The starting design is a nanobody that sits against the helices and adjoining loops of its target, a CARD domain-containing protein from Clupeocephala.

Target sequence: MASSHQSARQYVRNARNNLVGRLQNLPLIVEKLHQQNVFNGNEVSEIEAETEKYNKTRKILDWVLNKGEEACYKFLKILDRERKLVLPKPDSSGLTPDLQTWICLFSFRDEPEDDYTQGKNA

Starting nanobody: QVQLVESGGGLVQPGGSLRLSCAASRSISSFFEVGWYRQAPGKERESVASHFSVGLITYADSVKGRFTISRDNAKNTVYLQMNSLKPEDTAVYYCTTEELDSDRRSWGQGTQVTVSS

Predicted complex (target, then binder):
Amino acid sequence: MASSHQSARQYVRNARNNLVGRLQNLPLIVEKLHQQNVFNGNEVSEIEAETEKYNKTRKILDWVLNKGEEACYKFLKILDRERKLVLPKPDSSGLTPDLQTWICLFSFRDEPEDDYTQGKNA
Amino acid sequence: QVQLVESGGGLVQPGGSLRLSCAASRSISSFFEVGWYRQAPGKERESVASHFSVGLITYADSVKGRFTISRDNAKNTVYLQMNSLKPEDTAVYYCTTEELDSDRRSWGQGTQVTVSS
Repeated sequence: MASSHQSARQYVRNARNNLVGRLQNLPLIVEKLHQQNVFNGNEVSEIEAETEKYNKTRKILDWVLNKGEEACYKFLKILDRERKLVLPKPDSSGLTPDLQTWICLFSFRDEPEDDYTQGKNA
Repeated sequence: QVQLVESGGGLVQPGGSLRLSCAASRSISSFFEVGWYRQAPGKERESVASHFSVGLITYADSVKGRFTISRDNAKNTVYLQMNSLKPEDTAVYYCTTEELDSDRRSWGQGTQVTVSS
């Protein structure tokens, strides 16, 4: 059966530098990756030993990338599920490349002002 | 559970165009992935195009530049515009979704596309 994940690694690779500057709540991201068996306990401990936020983010991303397509697919799914906690809200200032990428991450979700109560499927 | 109903398949000459539609029984904005796979006789089912919630759109190399995936959230419908069709595109095309909050993947019944040479 052909994998539906065959381009997830490429997406994460292309987004890496933007994500380094934008990911928040790294402990939650690591916890979810552990729950999904992307990282084992030793890997979690090694990541948590890294105290500088941007180096920790790079380590997370590079390890996810090295683990392959399924790991990257799970990572993207975690980002989507937790987007309001792990990704900053878009800056409304314009259409710079960073803002355009960020707008794309939110635009797939149909969140009209009148229906804000629909968040994630609860 | 989500129900997916494809339409728009048929017989077309090489170089022609078809537009496939997939109506979903619930909001497509609630999925992590919506997309199209195809299966030719004697071959494994393969990804054709996928639209991921994180802004990622992917295409198989064999269809890049000819096929376009799109969605209409108001109609809960996913589309596959297929241009410059070739005999090699002959297959059953399946709509598929993966839910965000579970690992559940759903499939449509498939619609036949035949490109006669």

Numbering runs sequentially along each chain, not by an antibody scheme. Of the binder's three loops, CDR1 sets Phe32 against a target helix, CDR2 reaches target Tyr11, Asp80 and Phe108, and CDR3 pairs acidic side chains with target Lys77 and Arg81. All structures and binding effects here come from computation, not experiment. Each round modifies the baseline, the best design so far.

## Round 1: S53E

Q: What does S53E do in CDR2?

A: It brings a large predicted loss. Ser53 hydrogen-bonds to target Asp80 and Arg109, whereas the variant cannot be placed reliably. Glutamate may crowd this spot and repel Asp80.

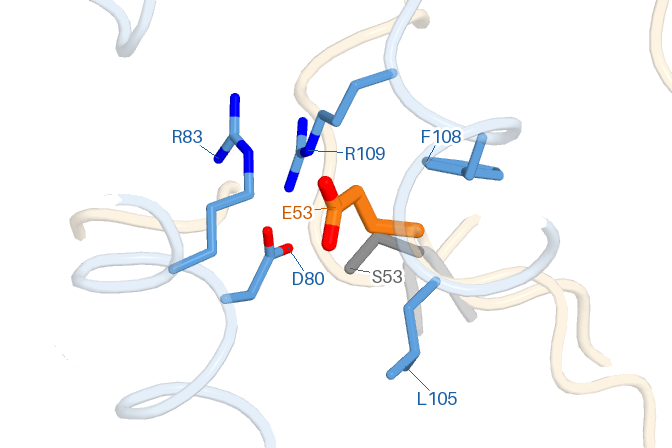
S53E is overlaid on the baseline pose near target Asp80 and Arg109, with the old side chain gray, the new one orange and target residues blue. Here and below, any dashes link polar atoms that lie close in one sampled model; a bond that most other predictions lack is treated as absent in the text.

## Round 2: R105Y

Q: How does R105Y fare in CDR3?

A: Predicted affinity is much lower. Arg105 only grazes target Tyr73, yet the variant has no dependable pose, which so slight a contact does not explain.

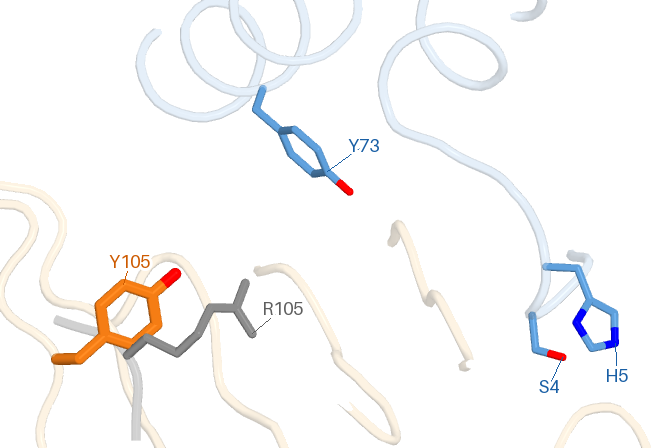
R105Y is shown with target Ser4, His5 and Tyr73.

## Round 3: F32V

Q: What if F32V trades a CDR1 ring for a small branched side chain?

A: This is computed to be strongly unfavorable. Phe32 rests against target Tyr73, Leu76, Lys77 and Asp80. Valine probably cannot span that patch, and the binder's placement becomes uncertain.

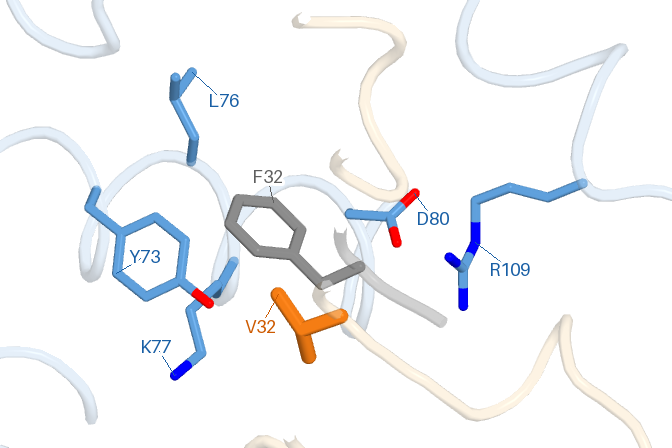
F32V appears among target Tyr73, Leu76, Lys77 and Asp80.

## Round 4: F32L

Q: And F32L, with a longer aliphatic side chain?

A: The predicted loss is again large, with no clear pose. Since neither valine nor leucine replaces phenylalanine, the patch seems to need the ring's size or flatness as well as its hydrophobicity.

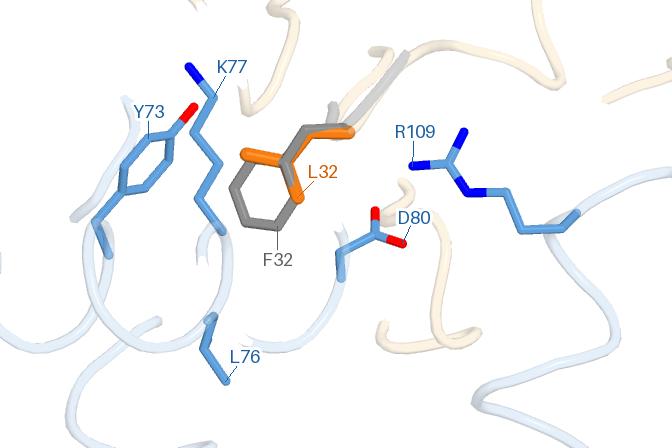
F32L is overlaid near target Tyr73, Leu76, Lys77 and Asp80.

## Round 5: S29D/E98F

Q: What follows when S29D/E98F adds an acid to CDR1 and removes one from CDR3?

A: Predicted affinity is far lower. In the baseline, Ser29's backbone bonds to target Arg109, while Glu98 hydrogen-bonds to target Tyr73 and forms a salt bridge with Lys77. Phenylalanine can make neither of Glu98's bonds, but either substitution could account for the unresolved pose.

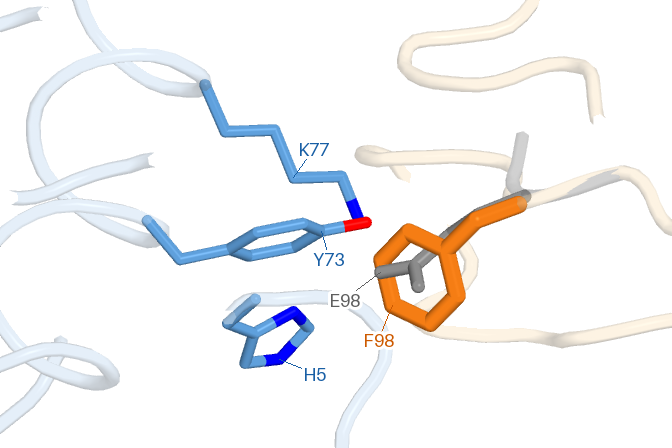
E98F is overlaid near target Tyr73 and Lys77.

## Round 6: E33S

Q: What does shortening a CDR1 side chain with E33S do?

A: It yields a predicted gain and joins the baseline. Glu33 hydrogen-bonds to target Tyr73, while Ser33 has no lasting target contact, and the binder shifts. A smaller, neutral residue may let the surrounding loops settle better, outweighing the missing bond.

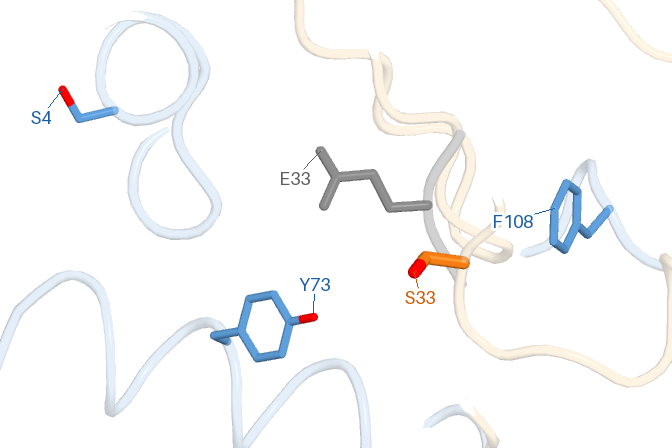
E33S is shown with target Ser4, Tyr73 and Phe108.

## Round 7: V54G/D101T

Q: How does V54G/D101T, spanning CDR2 and CDR3, compare?

A: The pair is computed to be highly unfavorable. Val54 lies against target Tyr11, Asp80 and Phe106, while Asp101 merely brushes Arg81. No reliable pose remains; lost valine packing is a plausible cause, though it is not isolated.

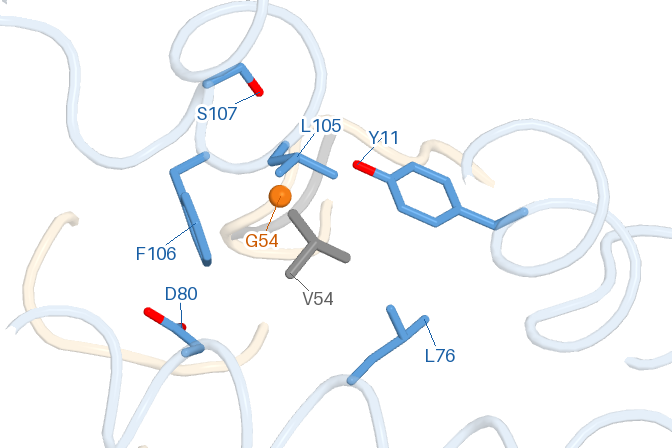
V54G is overlaid near target Tyr11, Asp80 and Phe106.

## Round 8: F31V/S53I

Q: What comes of branched side chains in CDR1 and CDR2, through F31V/S53I?

A: A large predicted loss follows, and placement is uncertain. Phe31's backbone bonds to target Arg109, and Ser53 bonds to target Asp80. Isoleucine lacks serine's hydroxyl, although F31V could also contribute.

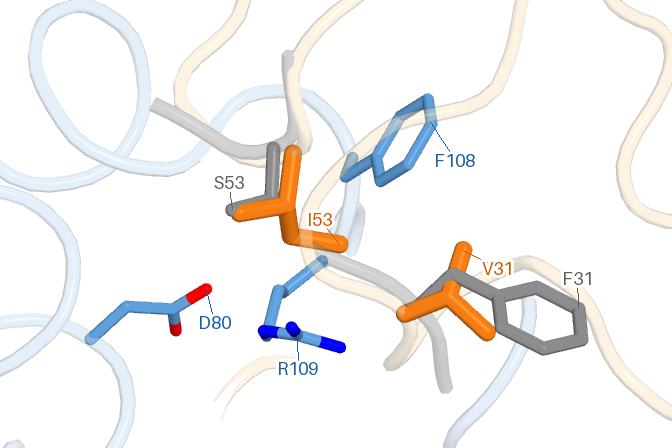
F31V/S53I is overlaid near target Asp80, Phe108 and Arg109.

## Round 9: S27K/E98M

Q: What if S27K/E98M makes CDR1 and CDR3 more positive?

A: Predicted affinity is much lower, without a settled pose. Ser27 has no persistent target contact, so suspicion falls on removing Glu98's charge beside target Lys77, though the pair cannot prove it.

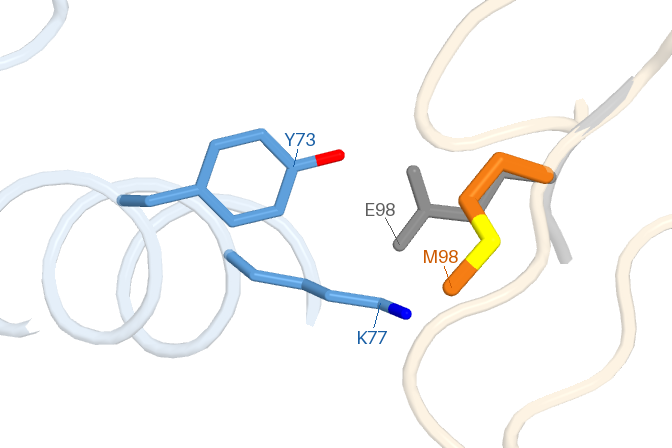
E98M is overlaid near target Tyr73 and Lys77.

## Round 10: V54A

Q: How does trimming CDR2 with V54A alone turn out?

A: It is computed to be strongly unfavorable, leaving the pose in doubt. Alanine could in principle keep Val54's backbone bond to target Tyr11, so valine's nonpolar bulk probably matters.

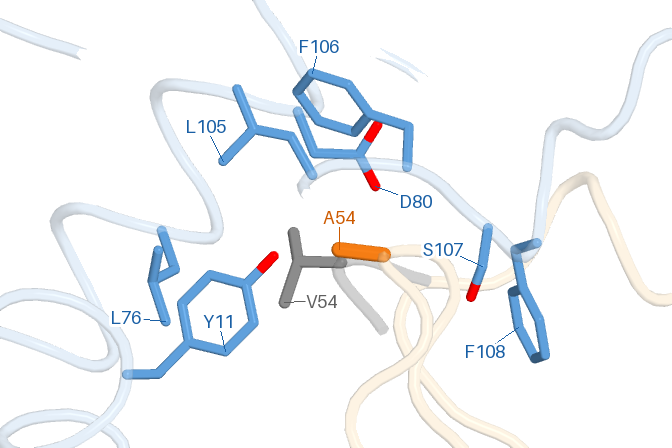
V54A is overlaid near target Tyr11, Asp80 and Phe106.

## Round 11: R105Y

Q: What does R105Y do now that the binder carries Ser33?

A: It still gives a large predicted loss. Tyrosine, like arginine, only skims target Tyr73, while binder Leu56 loses its packing against target Gln6. The effect may be indirect.

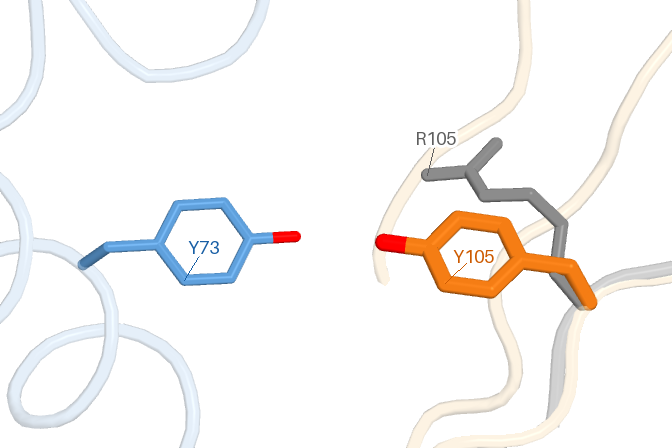
R105Y appears by target Tyr73, with the old binder laid onto the new pose.

## Round 12: S29F

Q: What happens when S29F adds a ring to CDR1?

A: Predicted affinity is far lower, and no convincing pose emerges. Ser29 bonds to target Arg109 through its backbone, and a bulky side chain may disturb the loop shape that bond requires.

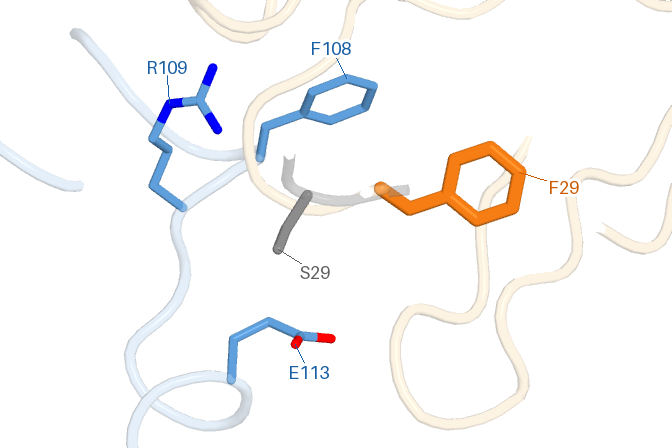
S29F is overlaid near target Phe108, Arg109 and Glu113.

## Round 13: S30N/S33M

Q: How does S30N/S33M, enlarging two CDR1 serines, fare?

A: The predicted loss is large. Binder position 30 still grazes target Arg109, Met33 just reaches target Tyr73, and Glu98 gains packing against target Lys77. These contacts offer no clear explanation.

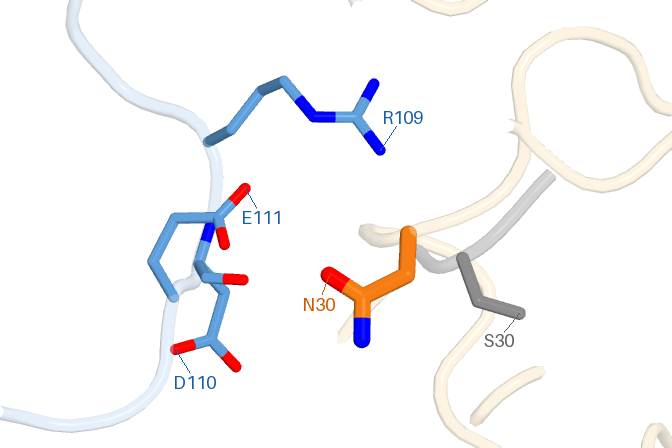
S30N is shown with target Arg109, Asp110 and Glu111.

## Round 14: S30N

Q: What does S30N do by itself?

A: It is computed to be unfavorable. The faint contact with target Arg109 persists, but binder Leu56 stops packing against target Gln6. The previous round's larger loss suggests that Met33 adds its own cost, consistent with position 33 preferring a small residue.

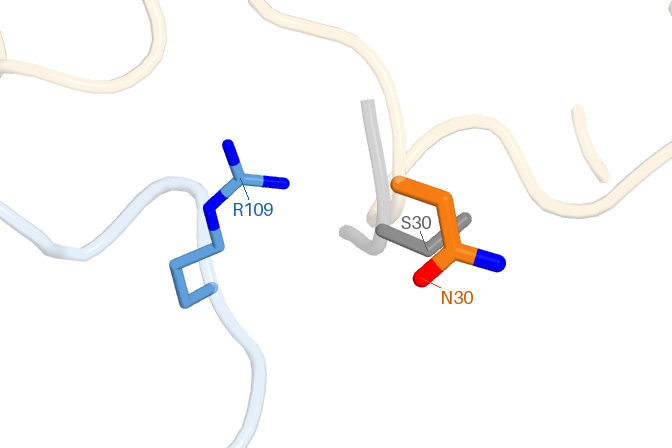
S30N is shown beside target Arg109.

## Round 15: L56G/Y59K

Q: What is the effect of L56G/Y59K in CDR2?

A: Predicted affinity is much lower. Leu56 covers target Gln6, Ser7, Ala8 and Tyr11; glycine scarcely reaches Tyr11, and binder Val54 loses both its bond and its packing there. Binder position 59 stays peripheral, while Asp61 gains contact with target Ser4. Uncovering Tyr11 is the likely cost, though the substitutions are not separated.

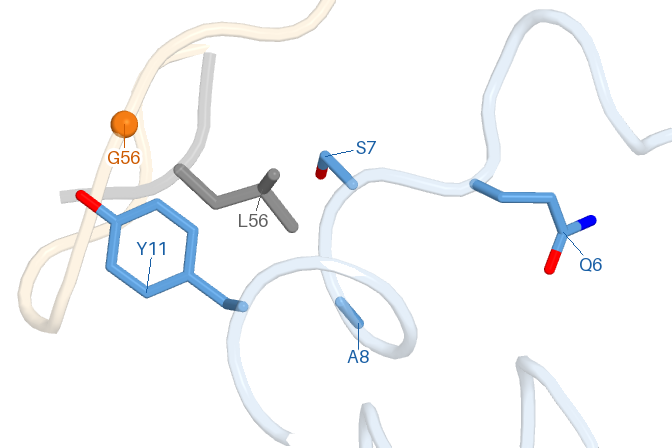
L56G is shown with target Gln6, Ser7, Ala8 and Tyr11.

## Round 16: E98Y

Q: What about a polar aromatic in CDR3, with E98Y?

A: A large predicted loss results, with no trustworthy pose. Tyrosine can hydrogen-bond but cannot replace Glu98's salt bridge to target Lys77, and its ring may crowd target Tyr73.

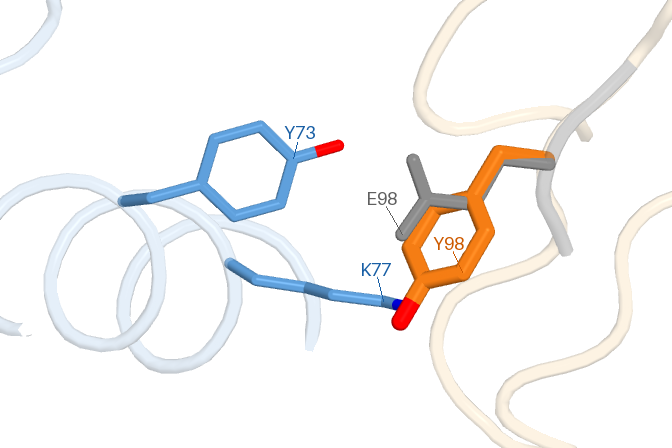
E98Y is overlaid near target Tyr73 and Lys77.

## Round 17: F52T/R104E

Q: What happens when F52T/R104E shrinks a CDR2 residue and reverses a CDR3 charge?

A: Predicted affinity is higher, and both substitutions are kept. Thr52 lies against target Tyr73 as Phe52 does, position 104 has no stable target contact either way, and Glu98 gains packing against target Lys77. Less crowding or a more acidic loop near basic target residues could help, but neither substitution can be credited alone.

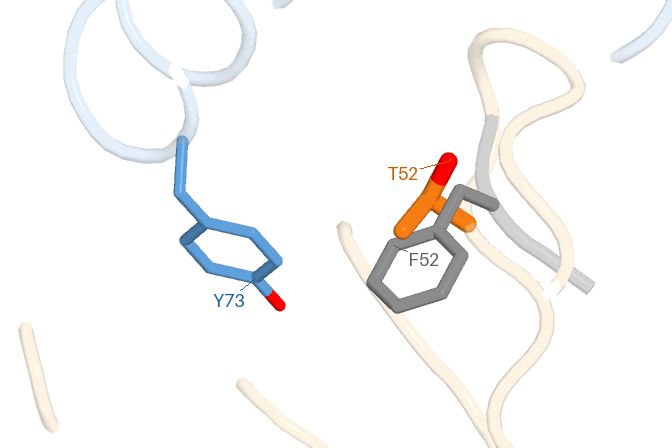
F52T is shown beside target Tyr73.

## What this target wants

The best design, E33S/F52T/R104E, has a confidently modelled interface and much higher predicted affinity than the start.

Final nanobody: QVQLVESGGGLVQPGGSLRLSCAASRSISSFFSVGWYRQAPGKERESVASHTSVGLITYADSVKGRFTISRDNAKNTVYLQMNSLKPEDTAVYYCTTEELDSDERSWGQGTQVTVSS

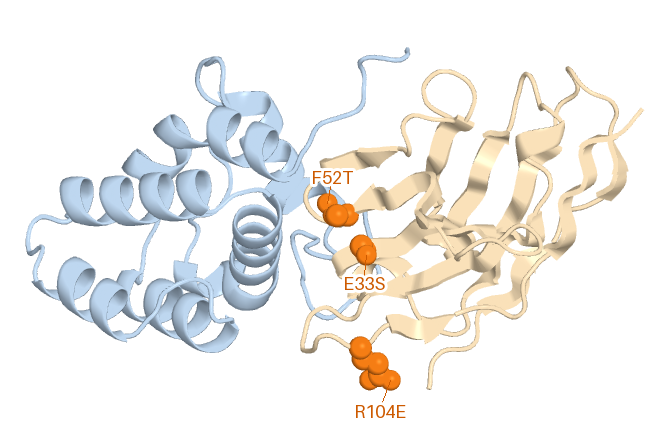
The final complex shows the target in pale blue, the binder in pale orange and the E33S/F52T/R104E side chains as orange spheres.

The predictions favor an aromatic Phe32 against the target helix bearing Tyr73 and Leu76, with nonpolar Val54 and probably Leu56 covering target Tyr11. Around these, they favor a small hydroxyl at binder position 53 for target Asp80 and Arg109, and glutamate at 98 for target Tyr73 and Lys77. Binder Asp103 also pairs with Lys77, while backbone bonds tie CDR1 to target Arg109 and CDR3 to target Lys77 and Arg81.

Within the binder, serine is preferred at 29, 30 and 33, and Thr52 with Glu104 is favored as a pair. The predictions argue against shrinking Phe32 or Val54, placing an acid at 53, removing the acid at 98, or putting tyrosine at 105, even though that position hardly meets the target.